Researcher: A tryptophan flanked by methionine and leucines marks a helical patch on the target, a STAS/SEC14 domain-containing protein from Sphingomonas chungangi.

The target sequence is: MIERVWDEETGIIYVSGLGEWTQADVDDHYSALRRMIGDLRREGKPIRVLSDISQATRQGYAREEHILTQMRRTFRAGDRVAMVTAGASDKAYVRSIVTGLDIAVFASKLPAEMWLLLDEVGAPPPSP

The starting nanobody is: QVQLQESGGGLVQAGGSLRLSCAASGTEFYENAAGWYRQAPGKEREFVATISLDGSTKYADSVKGRFTISRDNAKNTVYLQMNSLKPEDTAVYYCAVLMPGEDHQLYWGQGTQVTVSS

Modeller: All structures and binding effects here are computed predictions, not measurements. Numbering runs sequentially along each chain, without an antibody scheme. Initially, the binder's CDR3 residue Leu98 rests against that tryptophan, target Trp115, while CDR2 lies along target residues 117 to 122.

Researcher: Is there any binding penalty from S56W with Y59P, both in CDR2?

Modeller: Yes, a penalty is predicted. Binder Ser56 hydrogen-bonds to target Asp119, whereas tryptophan reaches target Glu120 and Ala123 through Pro126. Proline loses the tyrosine's faint contact with target Glu9, and binder Ser52 and Leu53 each lose an interaction. The broader packing may come at the loop's expense, though either swap could be responsible.

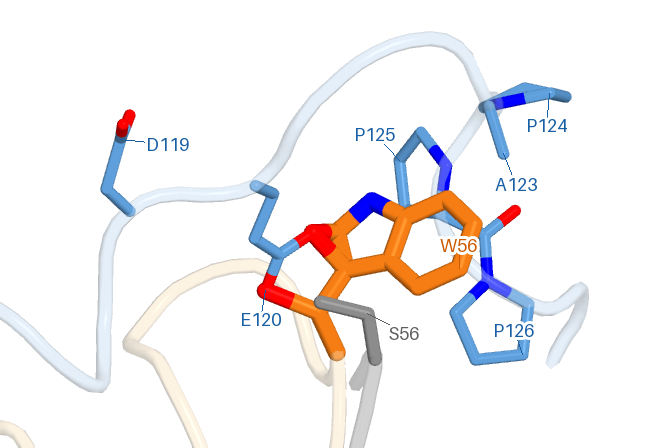
S56W is shown with the old side chain gray, the new one orange, and target Asp119, Glu120 and Ala123 through Pro126 blue. Throughout, dashed lines are the polar contacts of just the one model drawn; a bond that most other predictions lack is treated as absent in the text.

Researcher: Would A33L, in CDR1, disrupt binding?

Modeller: Yes, predicted binding is severely disrupted. Binder Ala33 sits against target Leu118, and with leucine the nanobody has no reliable placement. A methyl group may be all that fits comfortably there.

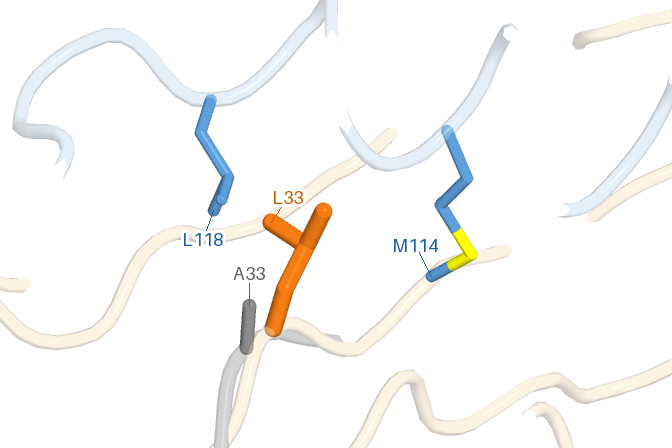
A33L is shown beside target Met114 and Leu118.

Researcher: Should I worry that E31L with L53S might wreck binding?

Modeller: Binding is predicted to worsen, yes. Binder position 31, in CDR1, makes no lasting contact either way. In CDR2, Leu53 lies against target Val121 and Gly122, while serine hydrogen-bonds to target Glu120 instead. Binder Ser56 also loses its bond to target Asp119. Lost nonpolar packing is a plausible cause, but the swaps aren't separated.

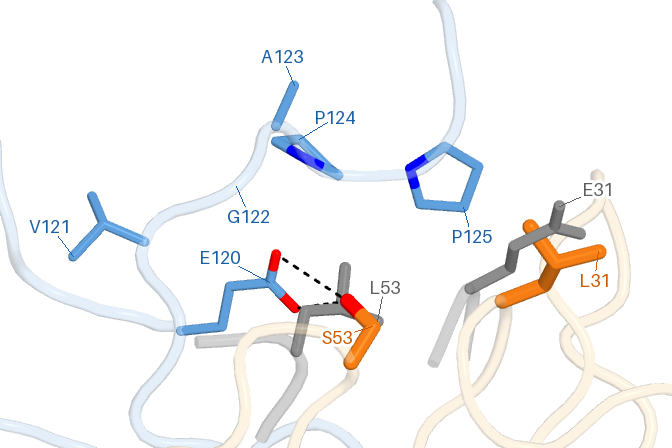
L53S and E31L appear with target Glu120 through Pro125.

Researcher: Does the K58S candidate bind less or more avidly than the best design so far?

Modeller: More avidly, by prediction, so K58S is kept. The CDR2 lysine leans on target Leu117, whereas serine hydrogen-bonds to that residue's backbone. Binder Thr50 gains a bond to the same backbone, and binder Phe47 meets target Thr10, although some packing on target Leu110 and Gly122 goes. A short, neutral side chain may let this edge settle closer.

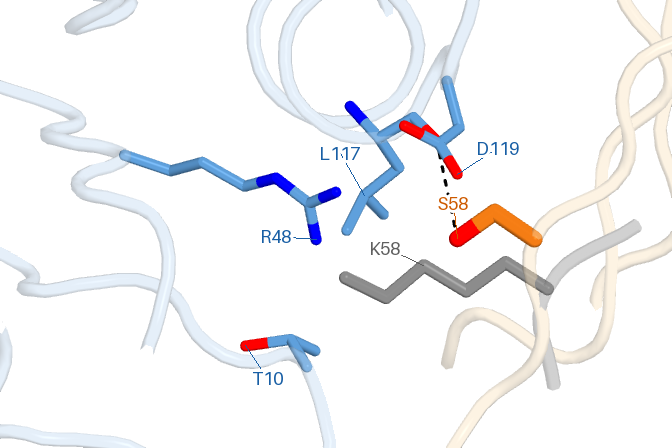
K58S is shown among target Thr10, Arg48, Leu117 and Asp119.

Researcher: On that background, is there any penalty from G35S with T50S?

Modeller: Yes, a large predicted one. Binder Gly35, in CDR1, grazes target Met114, while Thr50, in CDR2, touches target Met114 and Leu118 besides bonding to Leu117. The candidate finds no dependable binding arrangement. Added bulk at 35 or the missing methyl at 50 could each spoil the fit.

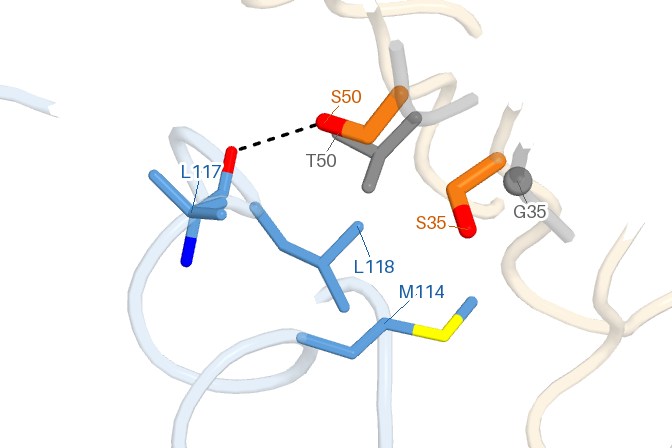
T50S and G35S appear with target Met114, Leu117 and Leu118.

Researcher: Would A33Q disrupt binding to the target?

Modeller: Yes, modelled binding is far worse. Glutamine keeps alanine's contact with target Leu118 and adds packing and a hydrogen bond to the backbone of target Met114. However, binder Thr50 loses its hold on target Leu117 and Leu118, and binder Phe47 leaves target Thr10. Like leucine, glutamine seems too large, gaining contacts while displacing others.

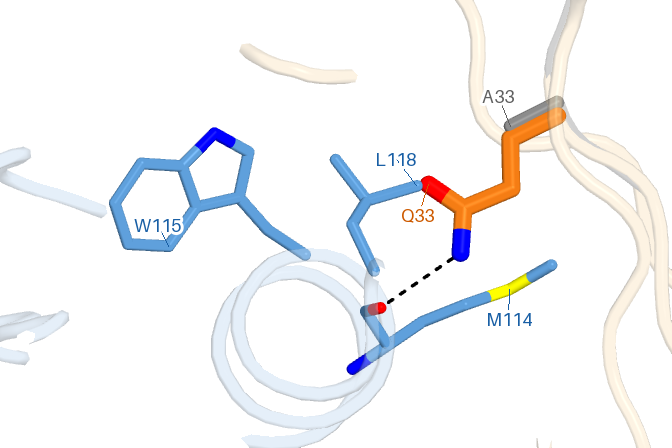
A33Q is shown with target Met114, Trp115 and Leu118.

Researcher: I'm worried T50E with S56K might wreck binding. Should I be?

Modeller: Yes, it is predicted to worsen sharply. Binder Thr50 contacts target Met114, Leu117 and Leu118, and binder Ser56 bonds to the backbone of target Asp119. With both swapped, no trustworthy complex emerges. Burying glutamate against nonpolar side chains is probably costly, though the lysine may contribute.

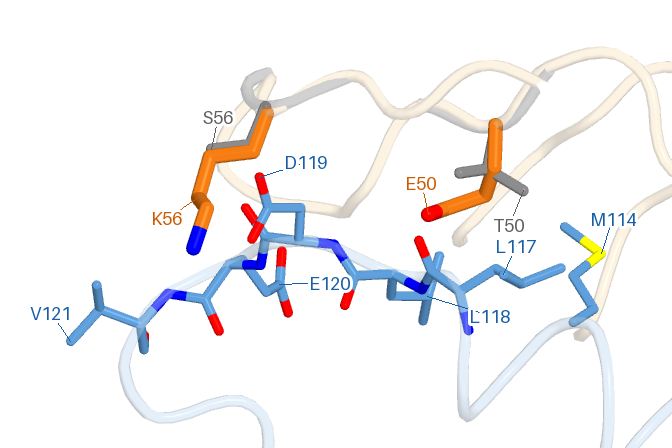
T50E and S56K are laid onto the earlier design's pose, beside target Met114 and Leu117 through Val121.

Researcher: Does G35V with T57S bind less or more avidly than the best design so far?

Modeller: Far less avidly, in the prediction. Binder Gly35 and CDR2's Thr57 only brush target Met114 and Asp119, respectively, yet the candidate cannot be placed with confidence. Both candidates that enlarge position 35 fare badly, suggesting little room there, but each carries another swap.

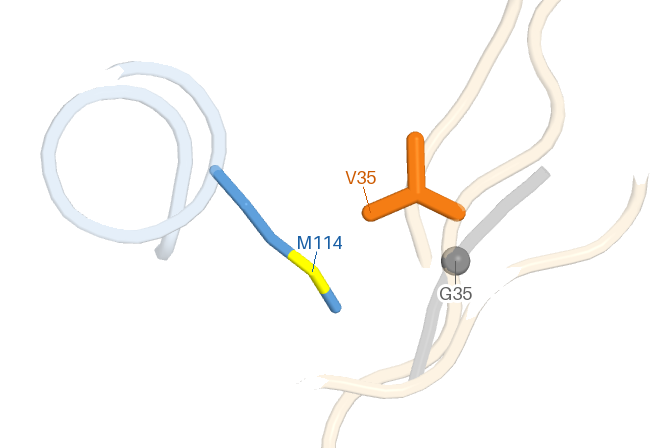
G35V is shown next to target Met114.

Researcher: Is there any binding penalty from D54G with S58R, in CDR2?

Modeller: Yes, a penalty is expected. Glycine removes the binder's negative charge near target Glu120 and makes no stable contact. Arginine trades serine's bond to target Leu117 for one to the backbone of target Thr10, and lies against target Arg48. Binder Ser56 and Asp61 also lose hydrogen bonds. Repulsion from target Arg48 would fit serine outperforming lysine too, although D54G clouds the comparison.

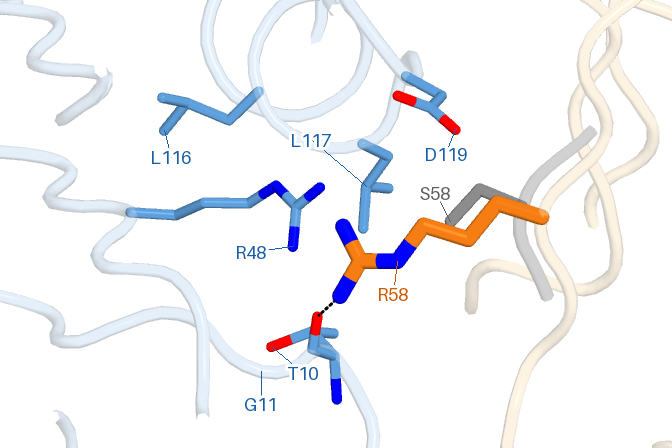
S58R is shown with target residues including Thr10, Arg48 and Leu117.

Researcher: Would A34G with S52T disrupt binding?

Modeller: Yes, computed binding weakens. Binder position 34, in CDR1, skims target Met114 either way. In CDR2, Ser52 touches target Glu120, whereas threonine meets target Leu118, and binder Leu53 and Ser56 lose hydrogen bonds. The branched side chain may shift the loop, or glycine may loosen its support.

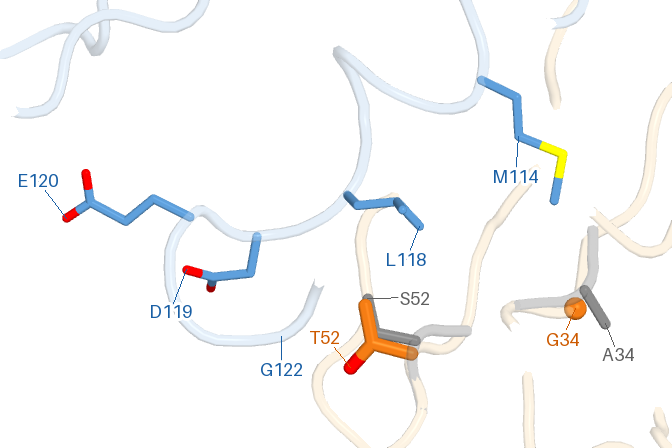
S52T and A34G appear with target residues including Met114, Leu118 and Glu120.

Researcher: Should I be concerned that A33I with S56I might wreck binding?

Modeller: Yes, a steep decline is predicted. Binder Ala33 rests on target Leu118 and binder Ser56 bonds to target Asp119, but the isoleucines leave no credible bound position. Crowding at 33 would match the leucine and glutamine results, though losing the hydroxyl at 56 may also matter.

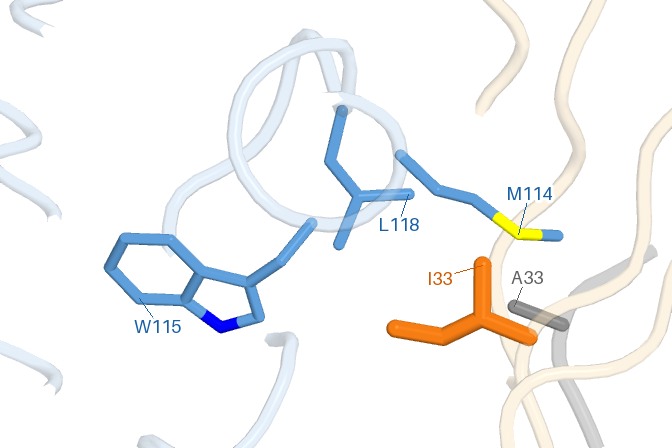
A33I is shown with target Met114, Trp115 and Leu118.

Researcher: Does A34V with L98M bind less or more avidly than the best design so far?

Modeller: About equally, as modelled, so neither is kept. Methionine covers the same target residues as leucine: Pro111, Met114 and Trp115. Binder position 34 still hardly reaches target Met114, and binder Thr50 loses its bond to target Leu117. The patch appears to accept either nonpolar side chain at 98.

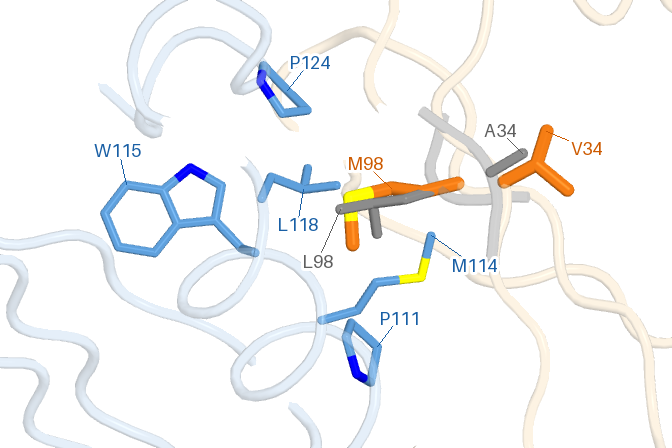
L98M and A34V appear with target residues including Pro111, Met114 and Trp115.

Researcher: Is there any penalty from I51L with D103E?

Modeller: None is predicted, and no bonus either, so both are set aside. Binder position 51, in CDR2, stays at the fringe of target Leu118. In CDR3, glutamate preserves aspartate's salt bridge to target Lys91, suggesting that the bridge tolerates either length.

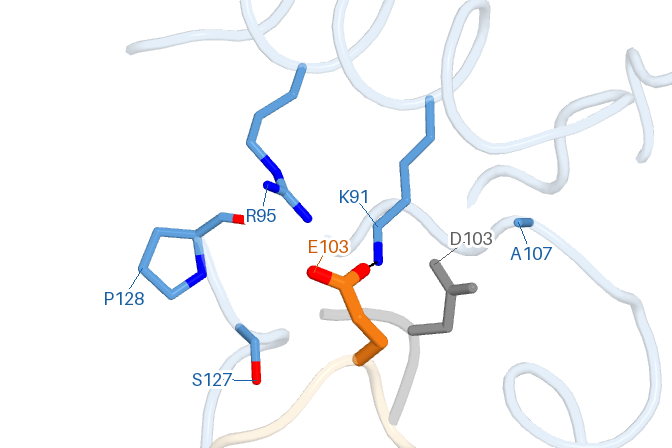
D103E is shown with target residues including Lys91 and Arg95.

Researcher: Would S52G with H104I disrupt binding?

Modeller: No, predicted binding improves, and both join K58S. Glycine gives up serine's contact with target Glu120, while neighbouring binder Leu53 gains packing and a backbone-to-backbone hydrogen bond with target Gly122. Three other CDR2 hydrogen bonds go. In CDR3, isoleucine keeps histidine's contact with target Phe106 and exchanges target Pro126 for Pro124. Glycine may let CDR2 reseat, and isoleucine may suit those nonpolar rings, but neither earns separate credit.

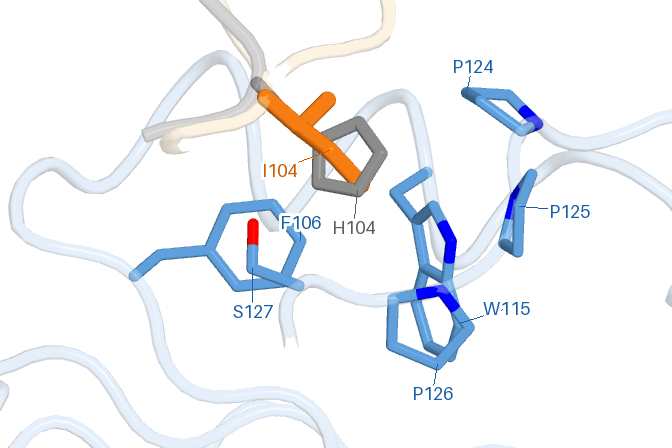
H104I is shown with target Phe106, Trp115 and Pro124 through Ser127.

Researcher: I'm worried that adding T50Y might wreck binding. Should I be?

Modeller: Yes, binding is predicted to become far worse. Binder Thr50 nestles against target Met114 and Leu118, and tyrosine yields no convincing complex. Its ring probably exceeds the available space.

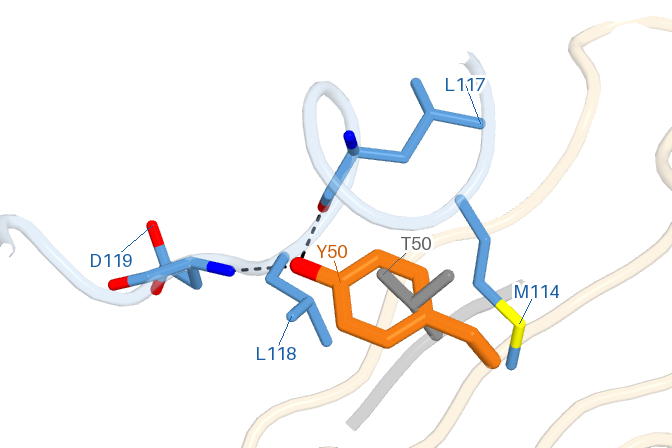
T50Y is shown with target Met114 and Leu117 through Asp119.

Researcher: Does T50D with L53F bind less or more avidly than the best design so far?

Modeller: Much less avidly, by prediction. Binder Thr50 faces target Met114 and Leu118, and binder Leu53 holds target Gly122. After the swaps, the placement is too uncertain to assign contacts. As with glutamate, a charge at 50 seems ill suited, though phenylalanine may share the blame.

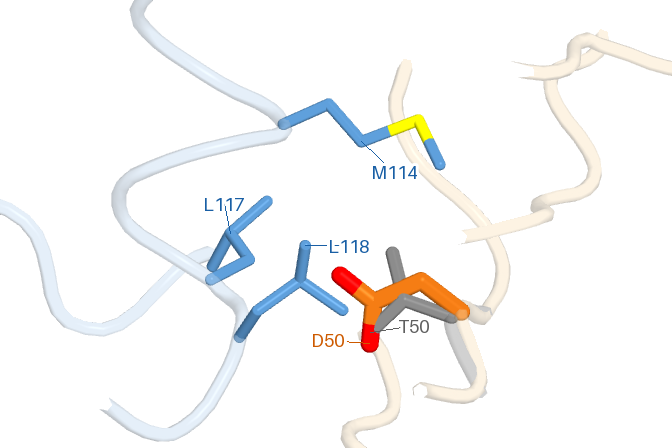
T50D is laid onto the earlier design's pose, beside target Met114, Leu117 and Leu118.

Researcher: Is there any binding penalty from D54M?

Modeller: Yes, there is a computed penalty. Binder Asp54 touches target Val121 and sits near the like-charged target Asp119. Methionine engages target Glu120 instead, while binder Leu53 loses target Gly122 and binder Leu98 loses target Pro124. Relieving the apparent repulsion seems not to repay those losses.

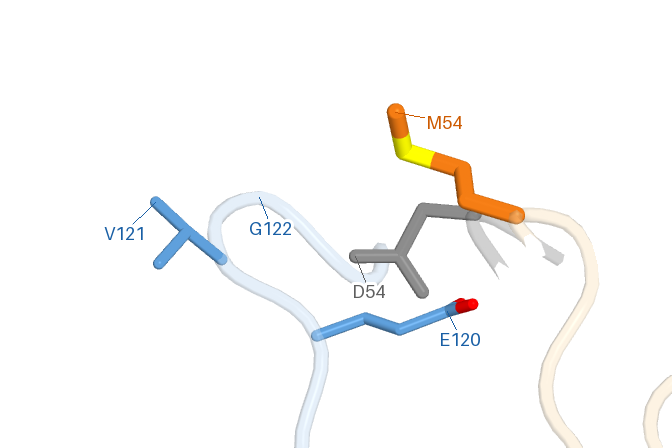
D54M is shown with target Glu120, Val121 and Gly122.

Researcher: Which design is best overall?

Modeller: The one carrying S52G, K58S and H104I. Its predicted binding is far better than the start's, and its modelled interface is confident.

Its sequence is: QVQLQESGGGLVQAGGSLRLSCAASGTEFYENAAGWYRQAPGKEREFVATIGLDGSTSYADSVKGRFTISRDNAKNTVYLQMNSLKPEDTAVYYCAVLMPGEDIQLYWGQGTQVTVSS

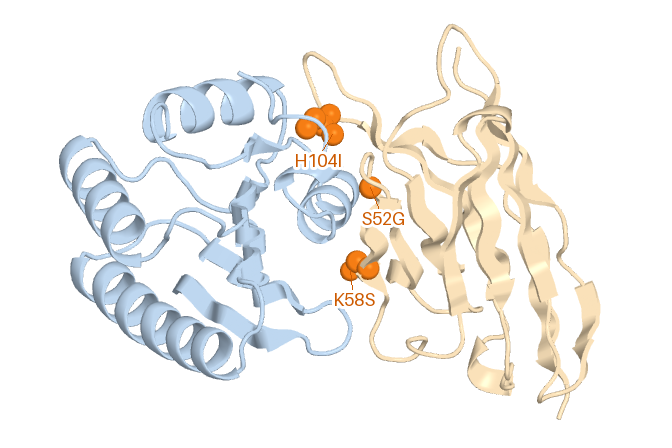
The whole final complex shows the target pale blue, the binder pale orange, and side chains that differ from the start as orange spheres.

Researcher: What does this target want from a binder?

Modeller: The predictions favor a close nonpolar fit around target Met114, Trp115 and Leu118, supplied by binder Ala33, Thr50 and leucine or methionine at 98. Binder Phe47, Ile104, Leu106 and Trp108 extend that surface. Around it, binder Tyr37 hydrogen-bonds to target Glu113, and an acidic residue at binder position 103 pairs with target Lys91.

In CDR2, they favor small, neutral serine at 58, with Leu53 and Asp54 retained against target Gly122 and Val121. Glycine at 52 is supported only together with Ile104. They argue against enlarging binder Ala33 or putting a bulky ring at 50 and, less directly, against an acid at 50, a side chain at 35 or a long positive residue at 58.